Researcher: This site mixes exposed aromatic and aliphatic side chains with acids and bases, so a binder has to cover greasy surface without stranding a charge. The target is a nucleotidyl transferase of the AbiEii/AbiGii toxin family, from Alphaproteobacteria.

Target sequence: MHPPEVRPVTDAVADTFGFADMQVVAFEDLFGGKLHAAVDRQHPRDLFDVKLLYENEGLTDALFRTFLIYVASSGRPPHELIKPSLSEIDDAFAKEFEGMTVRPVSLSELKDARARLTKDLLARLDDRAMRFLLSLHDAKPDFEVIGLPQAANLPAVRWKLLNLTKLKEQNPEKHTEQRQAIAGLLS

Starting minibinder, 92 residues: SKFREKLKEKQEELEKLMQKLKKFADDPKELEKLQKKLKKIQDKAIKLLEDNGVDKKVIKRMKFLVKMHEDDNIETAIILAKIFLAILKAQS

Structure prediction before any mutation:
């Protein structure tokens, strides 16, 4: 069985929602996914979108909460998204991105956007967000703590919970190591 | 009202263009032409909202969506246009 898409709400916006009812949620959903991509695959295109976001409204509380939904839907553990190992992007920039934008952008500007994003995500990680992340890892996510109880029903979240339950059953030492790494984000 | 009539006209123009974008997704020449037309209509819609006192935060977000559209692939551009249209419809 294939895992659900990382961005399930985006498909719902495109196909099932009335645009008038969902226009604010749609914006945060789109950019929550772009933030996730920017810390996960770290492609220059993702970092360019982050740069543009910071030139506009930046990382708002609503966007951070939506990002946490994408963390809950991700195949990657939360500590690897919030405090990621920085990928080398020089080759991807030169081969796949440079010269493709209307406004020119330098490699150093993209690296600056990544650094600002990771710093800001960590700064927004308070006790409430941490309780959510630990509850998620325990396969009992408390979406109420971050004000988003409706997110519990997302297919990608249910898929992640199945995988976390399987991890705990099959490799409890790794499950514990990941939990400690998540808790360690606040120290 | 005259604002509502003009707003509905822009909504209908955008809806028509979005259907064409989907239809011609694999035709780079037609997509370039449609995207230029889309930007022109979006800019006019933004000016209509500005001239009628719509919240500056809404205007700033709509301008941002237009700017991003220029640099993204066609699937993302369609999603950005749908969000733009939803915001535009919410102003009526």
């Amino acid at each position: 069985m294939h895992p659900p898409e990382v961005r399930p709400v985006t498909d719902a916006v495109a196909d099932t929602f009335g645009f008038a009812d969902m226009q604010v949620v749609a914006f945060e959903d789109l950019f929550g996914g772009k933030l996730h991509a920017a810390v996960d695959r770290q492609h220059p295109r993702d970092l360019f979108d982050v740069k543009l976001l910071y030139e506009n409204e930046g990382l708002t509380d609503a966007l951070f909460r939506t990002f946490l939904i994408y963390v809950a839907s991700s195949g990657r553990p939360p500590h690897e998204l919030i405090k990621p190992s920085l990928s080398e992007i020089d080759d991807a920039f030169a081969k796949e991105f440079e010269g493709m934008t209307v406004r020119p952008v330098s490699l150093s500007e993209l690296k600056d956007a990544r650094a600002r994003l990771t710093k800001d995500l960590l700064a927004r990680l308070d006790d409430r967000a941490m309780r959510f992340l630990l509850s998620l890892h325990d396969a009992k996510p408390d979406f109420e703590v971050i004000g988003l109880p409706q997110a519990a029903n997302l297919p990608a979240v249910r898929w992640k919970l199945l995988n976390l339950t399987k991890l705990k059953e099959q490799n409890p030492e790794k499950h514990t190591e990941q939990r400690q790494a998540i808790a360690g984000l606040l120290s | 009202s005259k604002f509502r009539e003009k707003l509905k006209e822009k909504q209908e123009e955008l809806e028509k263009l979005m259907q064409k974008l989907k239809k011609f997704a694999d035709d780079p020449k037609e997509l370039e032409k449609l995207q230029k037309k889309l930007k022109k209509i979006q800019d006019k819609a933004i000016k209509l909202l500005e001239d009628n006192g719509v919240d500056k935060k809404v205007i700033k977000r709509m301008k941002f969506l237009v700017k991003m559209h220029e640099d993204d692939n066609i699937e993302t551009a369609i999603i950005l246009a749908k969000i733009f249209l939803a915001i535009l419809k919410a102003q009526s």

Modeller: All structures here are computed, and every change in binding reflects a prediction of the interface rather than a measurement. The binder starts with its third and fourth helices, and the loop between them, against a mostly helical face of the target.

Researcher: Does F64L, in the binder's third helix, give the target a stronger partner than the starting design?

Modeller: Yes, a stronger one is predicted. The phenylalanine lies against target F27, F31, L52, L53 and N56, and leucine keeps all but L53. The binder settles differently, with its M68 reaching target L30, its L65 leaving F27, and its K67 losing both a salt bridge to E55 and an awkward closeness to R103. Leucine may fit this hydrophobic patch more easily than a rigid ring. The edit is kept.

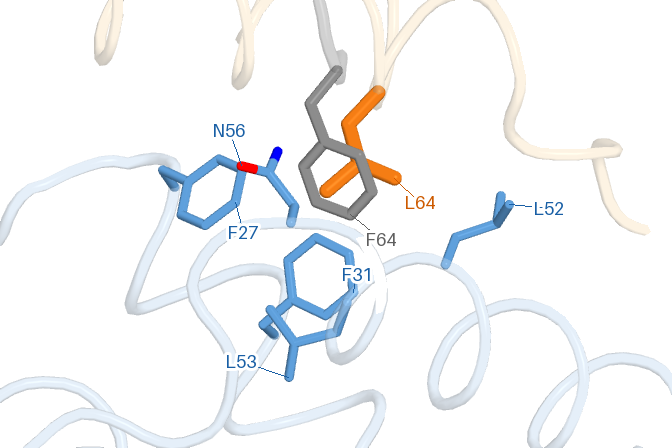
F64L beside target F27, F31, L52, L53 and N56, with the old side chain gray, the new one orange and target residues blue. Only one of the repeated predictions is pictured each time, with dashes for its possible hydrogen bonds; the text goes by what most predictions agree on, which may be fewer bonds.

Researcher: Does binding get worse or better with I87F, in the fourth helix?

Modeller: Better, the predictions say. In the best design so far, the isoleucine has no lasting contact, whereas phenylalanine reaches target Q23 and F27. Binder L65 regains F27 and A86 meets Q23, though R61 loses its salt bridge to target E28. The larger ring probably bridges a gap and offers F27 an aromatic neighbour. I87F is carried forward.

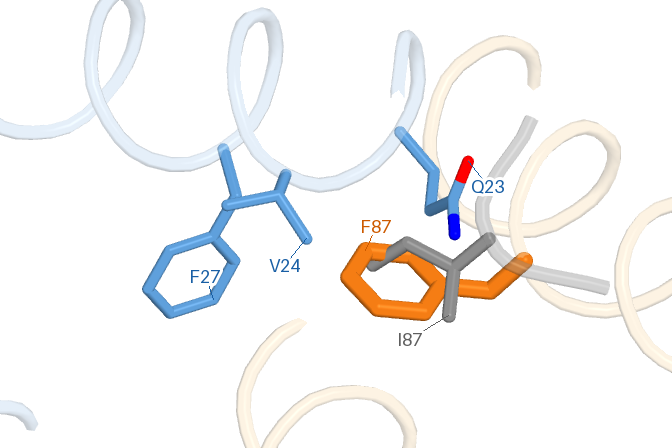
I87F with target Q23, V24 and F27.

Researcher: Evaluate K67R, in the third helix: better binder, worse binder, or equivalent?

Modeller: About equivalent, as modelled. Lysine only grazes target F48 and L52. Arginine rests against L52 but brings its positive charge near target R103, so gain and cost may cancel. Lysine stays.

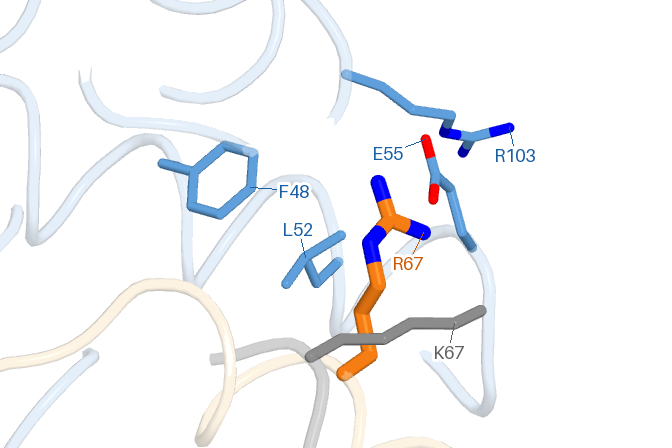
K67R with target F48, L52, E55 and R103.

Researcher: Do L64W, M68W and A86N together make a stronger partner than the best design so far?

Modeller: No, a far weaker one is predicted, with no reliable placement on the target. Beforehand, binder L64 fills the hydrophobic patch, loop residue M68 touches target L30, F31, K34 and D49, and A86 meets Q23. The tryptophans could crowd a snug interface, but no single edit can be blamed. All are dropped.

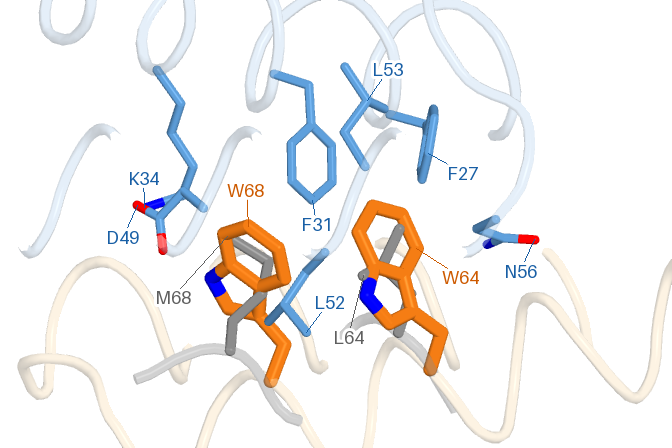
L64W and M68W with target F27, F31, K34, D49, L52, L53 and N56.

Researcher: Is binding worse or better with L64K?

Modeller: Much worse, most likely, and the prediction settles on no clear complex. Leucine sits among target F27, F31, L52 and L53. Lysine would bring a charge into those nonpolar surroundings, presumably giving up water with little in return. Leucine remains.

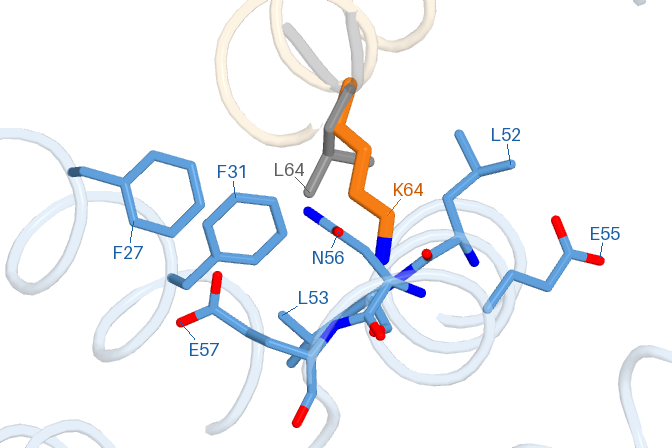
L64K, overlaid on the earlier design's pose, with target F27, F31, L52, L53, E55, N56 and E57.

Researcher: How do R61Y, L64R and I83V rate together: better, worse or equivalent?

Modeller: Far worse by prediction, with no dependable binding arrangement. In the third helix, R61 lies against target F27 and forms a salt bridge with E57, while I83 in the fourth covers A26 and L30. These edits remove that bridge's positive charge, shorten residue 83 and put a charge at 64 again. The last could suffice, judging by lysine, but the effects are not separated. None is kept.

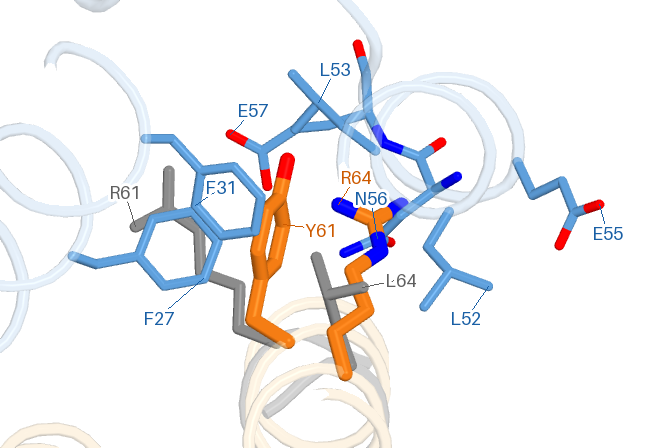
L64R and R61Y, overlaid on the earlier design's pose, with target F27, F31, L52, L53, E55, N56 and E57.

Researcher: Does the target get a stronger partner from L65A in the third helix with A90P in the fourth?

Modeller: No, the computed partner is far weaker. Alanine at 65 still touches target F27, but proline at 90 loses the old contact with Q23. The binder moves, so its L64 leaves F27 and its I83 leaves A26 and L30, and new contacts, including R61 with target E28, do not compensate. Proline may disturb the helix, and alanine may give too little support. Both are discarded.

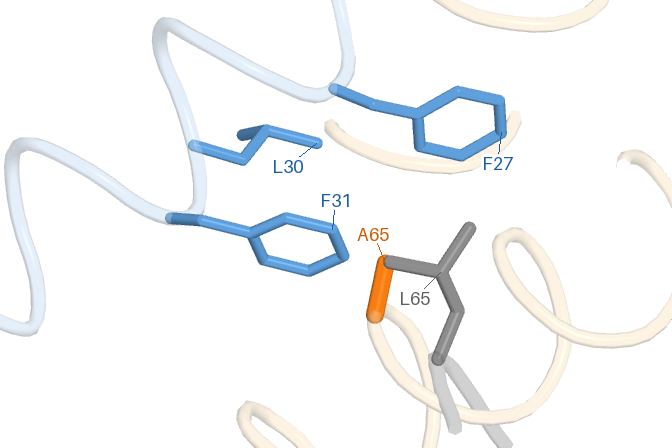
L65A with target F27, L30 and F31.

Researcher: Which way does binding go with R61F?

Modeller: Much worse, in all likelihood, as no convincing complex is predicted. A ring could in principle lie against target F27 as arginine does, but it cannot pair with E57. That suggests nonpolar contact alone is not enough here. Arginine stays.

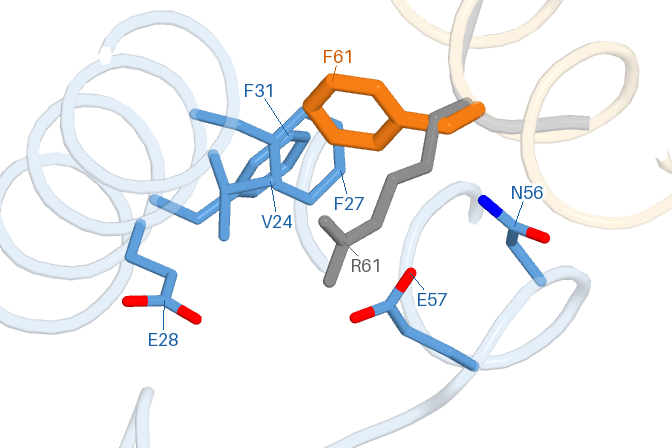
R61F, overlaid on the earlier design's pose, with target V24, F27, E28, F31, N56 and E57.

Researcher: Evaluate L64T: better, worse or equivalent?

Modeller: A far worse binder, as computed. Threonine keeps only target N56, giving up F27, F31, L52 and L53. The binder repositions, with its M68 reaching L52 and its R61 pairing with E28, while A86 loses Q23. A short, partly polar side chain seems unable to fill the patch, and it is not kept.

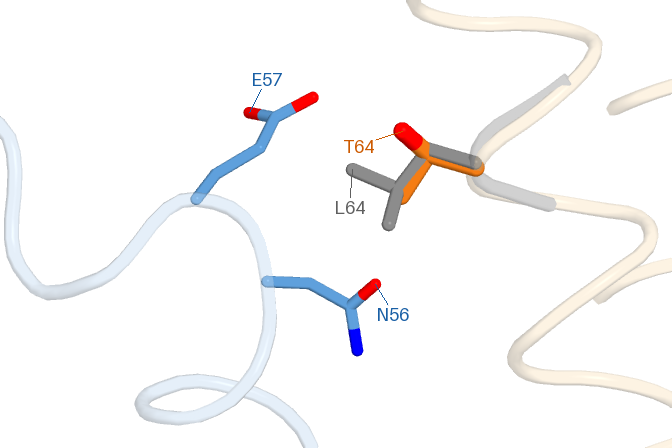
L64T, with the old binder overlaid on the new pose, beside target N56 and E57.

Researcher: Does A90T make a stronger partner?

Modeller: No, a weaker one is expected. Threonine retains alanine's contact with target Q23 and adds F19. Binder K89 also reaches F19, K60 hydrogen-bonds to the backbone of N56, and R61 pairs with E28. These gains do not explain the decline, although threonine generally suits a helix less well than alanine. Alanine remains.

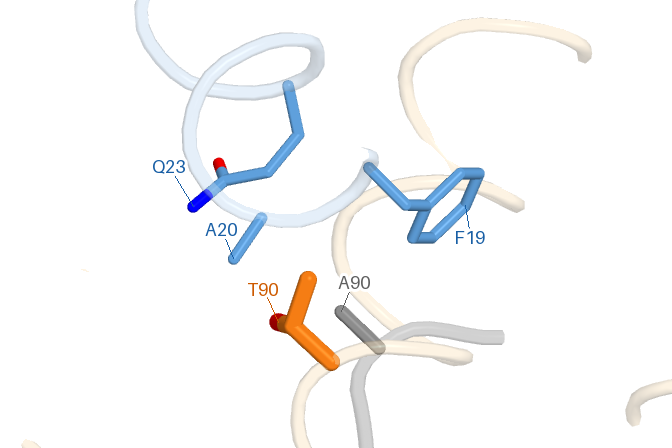
A90T with target F19, A20 and Q23.

Researcher: Is binding worse or better with K60E, K67F and M68N combined?

Modeller: Far worse, most likely, and the modelled binder finds no trustworthy position. Its K60 only brushes target N56, and K67 only brushes F48 and L52, whereas M68 is well engaged with L30, F31, K34 and D49. Trading methionine for a short polar residue is a plausible cause, but the charge reversal and the new ring may contribute. The set is dropped.

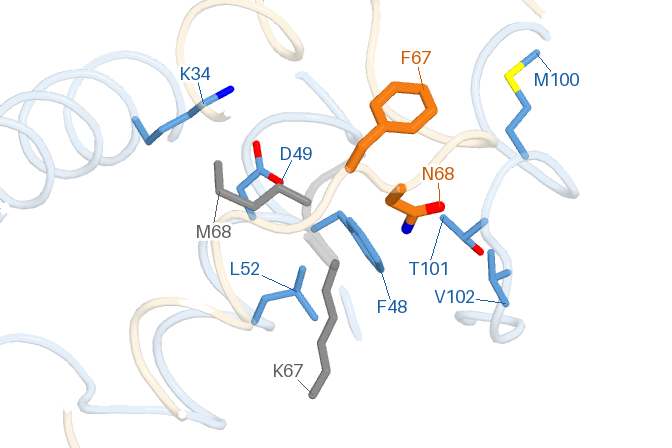
M68N and K67F, overlaid on the earlier design's pose, with target K34, F48, D49, L52, M100, T101 and V102.

Researcher: And R61T: better binder, worse binder, or equivalent?

Modeller: Far worse in the predictions, which yield no credible complex. Threonine has neither arginine's reach along target F27 nor its charge for E57. Phenylalanine, tyrosine and threonine all lack that charge, which points to the salt bridge mattering. R61 is retained.

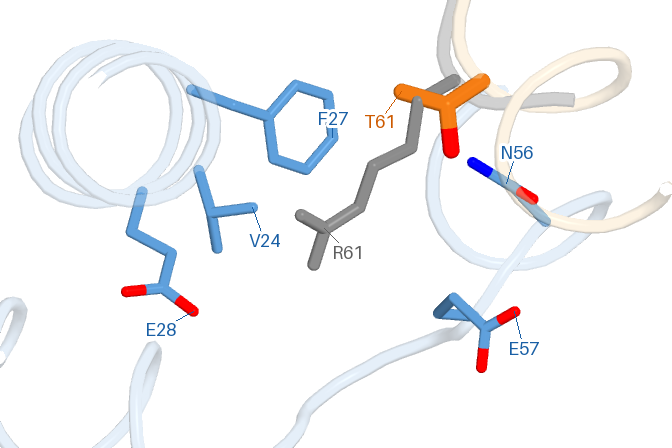
R61T with target V24, F27, E28, N56 and E57.

Researcher: Is L64A a stronger partner than the best design so far?

Modeller: No, it is predicted to be far weaker, with its placement left uncertain. A methyl group would leave most of leucine's space among target F27, F31, L52 and L53 empty. Being nonpolar is apparently insufficient without enough bulk, so leucine stays.

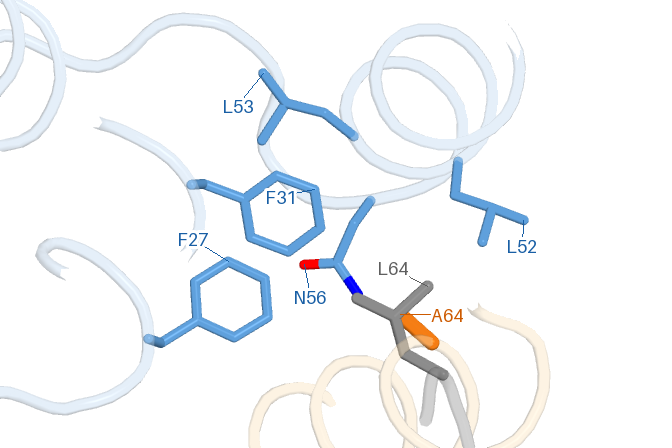
L64A with target F27, F31, L52, L53 and N56.

Researcher: Does L65V make binding worse or better?

Modeller: Worse, most likely. Valine touches target F27 as leucine does, but the modelled binder shifts, and its loop residue H69 gains contact with R45 and a backbone hydrogen bond to D49. The contacts give no clear reason for the loss. Valine, like alanine earlier, may be too short to hold the same seating. L65 is kept.

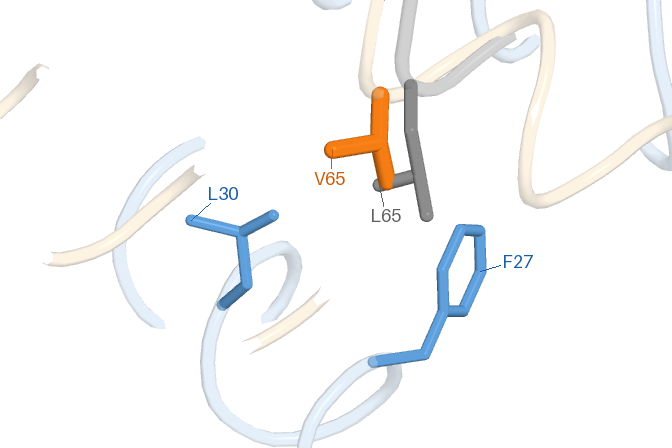
L65V with target F27 and L30.

Researcher: Evaluate K60Q with the loop edit E70Q: better, worse or equivalent?

Modeller: A better binder, by prediction. Residue 60 skims target N56 either way. Binder E70 forms a salt bridge with K34 and touches R45, but also sits near the like-charged D49. Glutamine makes no persistent contact, and binder K67 now leans on L52. Relieving repulsion may be worth more than the lost salt bridge, though neither edit appears alone. Both go forward.

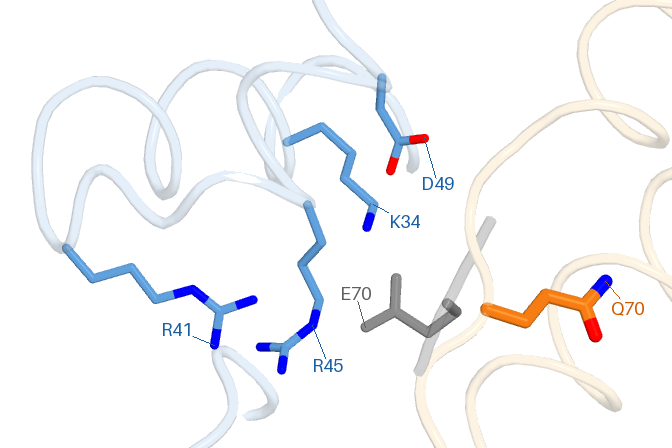
E70Q with target K34, R41, R45 and D49.

Researcher: Do Q60K, N73D and A86I give the target a stronger partner?

Modeller: Yes, a stronger one is predicted. The restored lysine at 60 still only skims target N56, and loop residue 73 has no regular contact before or after. At 86, alanine touches Q23, while isoleucine also reaches M22. That added hydrophobic cover is the most visible explanation, but the credit cannot be assigned. All are kept.

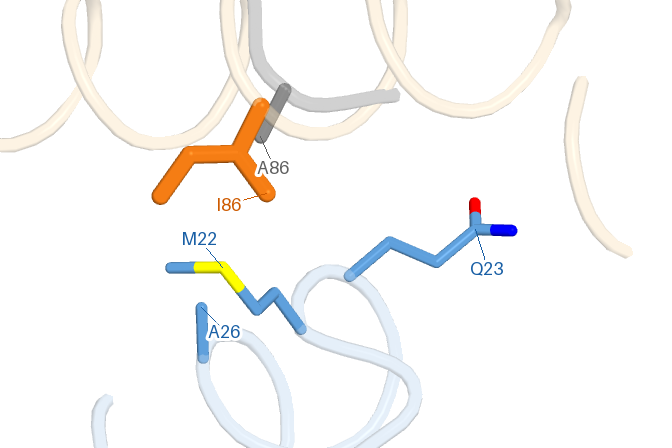
A86I with target M22, Q23 and A26.

Researcher: Which design comes out best overall?

Modeller: The one from that round, carrying F64L, E70Q, N73D, A86I and I87F. Its interface is confidently modelled, and it is predicted to bind far better than the start.

Final sequence: SKFREKLKEKQEELEKLMQKLKKFADDPKELEKLQKKLKKIQDKAIKLLEDNGVDKKVIKRMKLLVKMHQDDDIETAIILAKIFLIFLKAQS

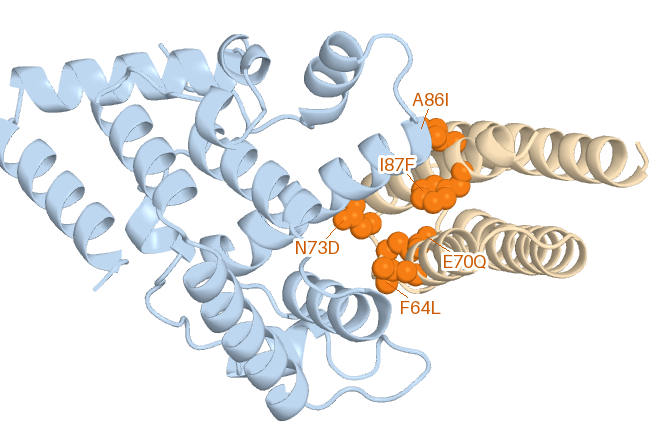
The final complex, with the target pale blue, the binder pale orange and side chains that differ from the start as orange spheres.

Researcher: What does this target want from a binder?

Modeller: The predictions favor hydrophobic side chains of the right size around target F27, F31 and L52. Binder position 64 does best with leucine and tolerates phenylalanine, while small or charged residues fare very poorly. Beside it, they favor arginine at 61, spanning F27 and E57, and leucine over shorter residues at 65. Methionine at 68 covers L30 and F31, though it is never changed alone.

On the fourth helix, L80 and I83 cover target L30, and the favored design has phenylalanine at 87 against Q23 and F27, isoleucine at 86 against M22, and alanine at 90. In the loop, H69 meets R45, D49 and F97, and a neutral residue at 70 appears acceptable. The predictions argue against losing the charge at 61, burying a charge or leaving a hollow at 64, and putting threonine or, less certainly, proline at 90.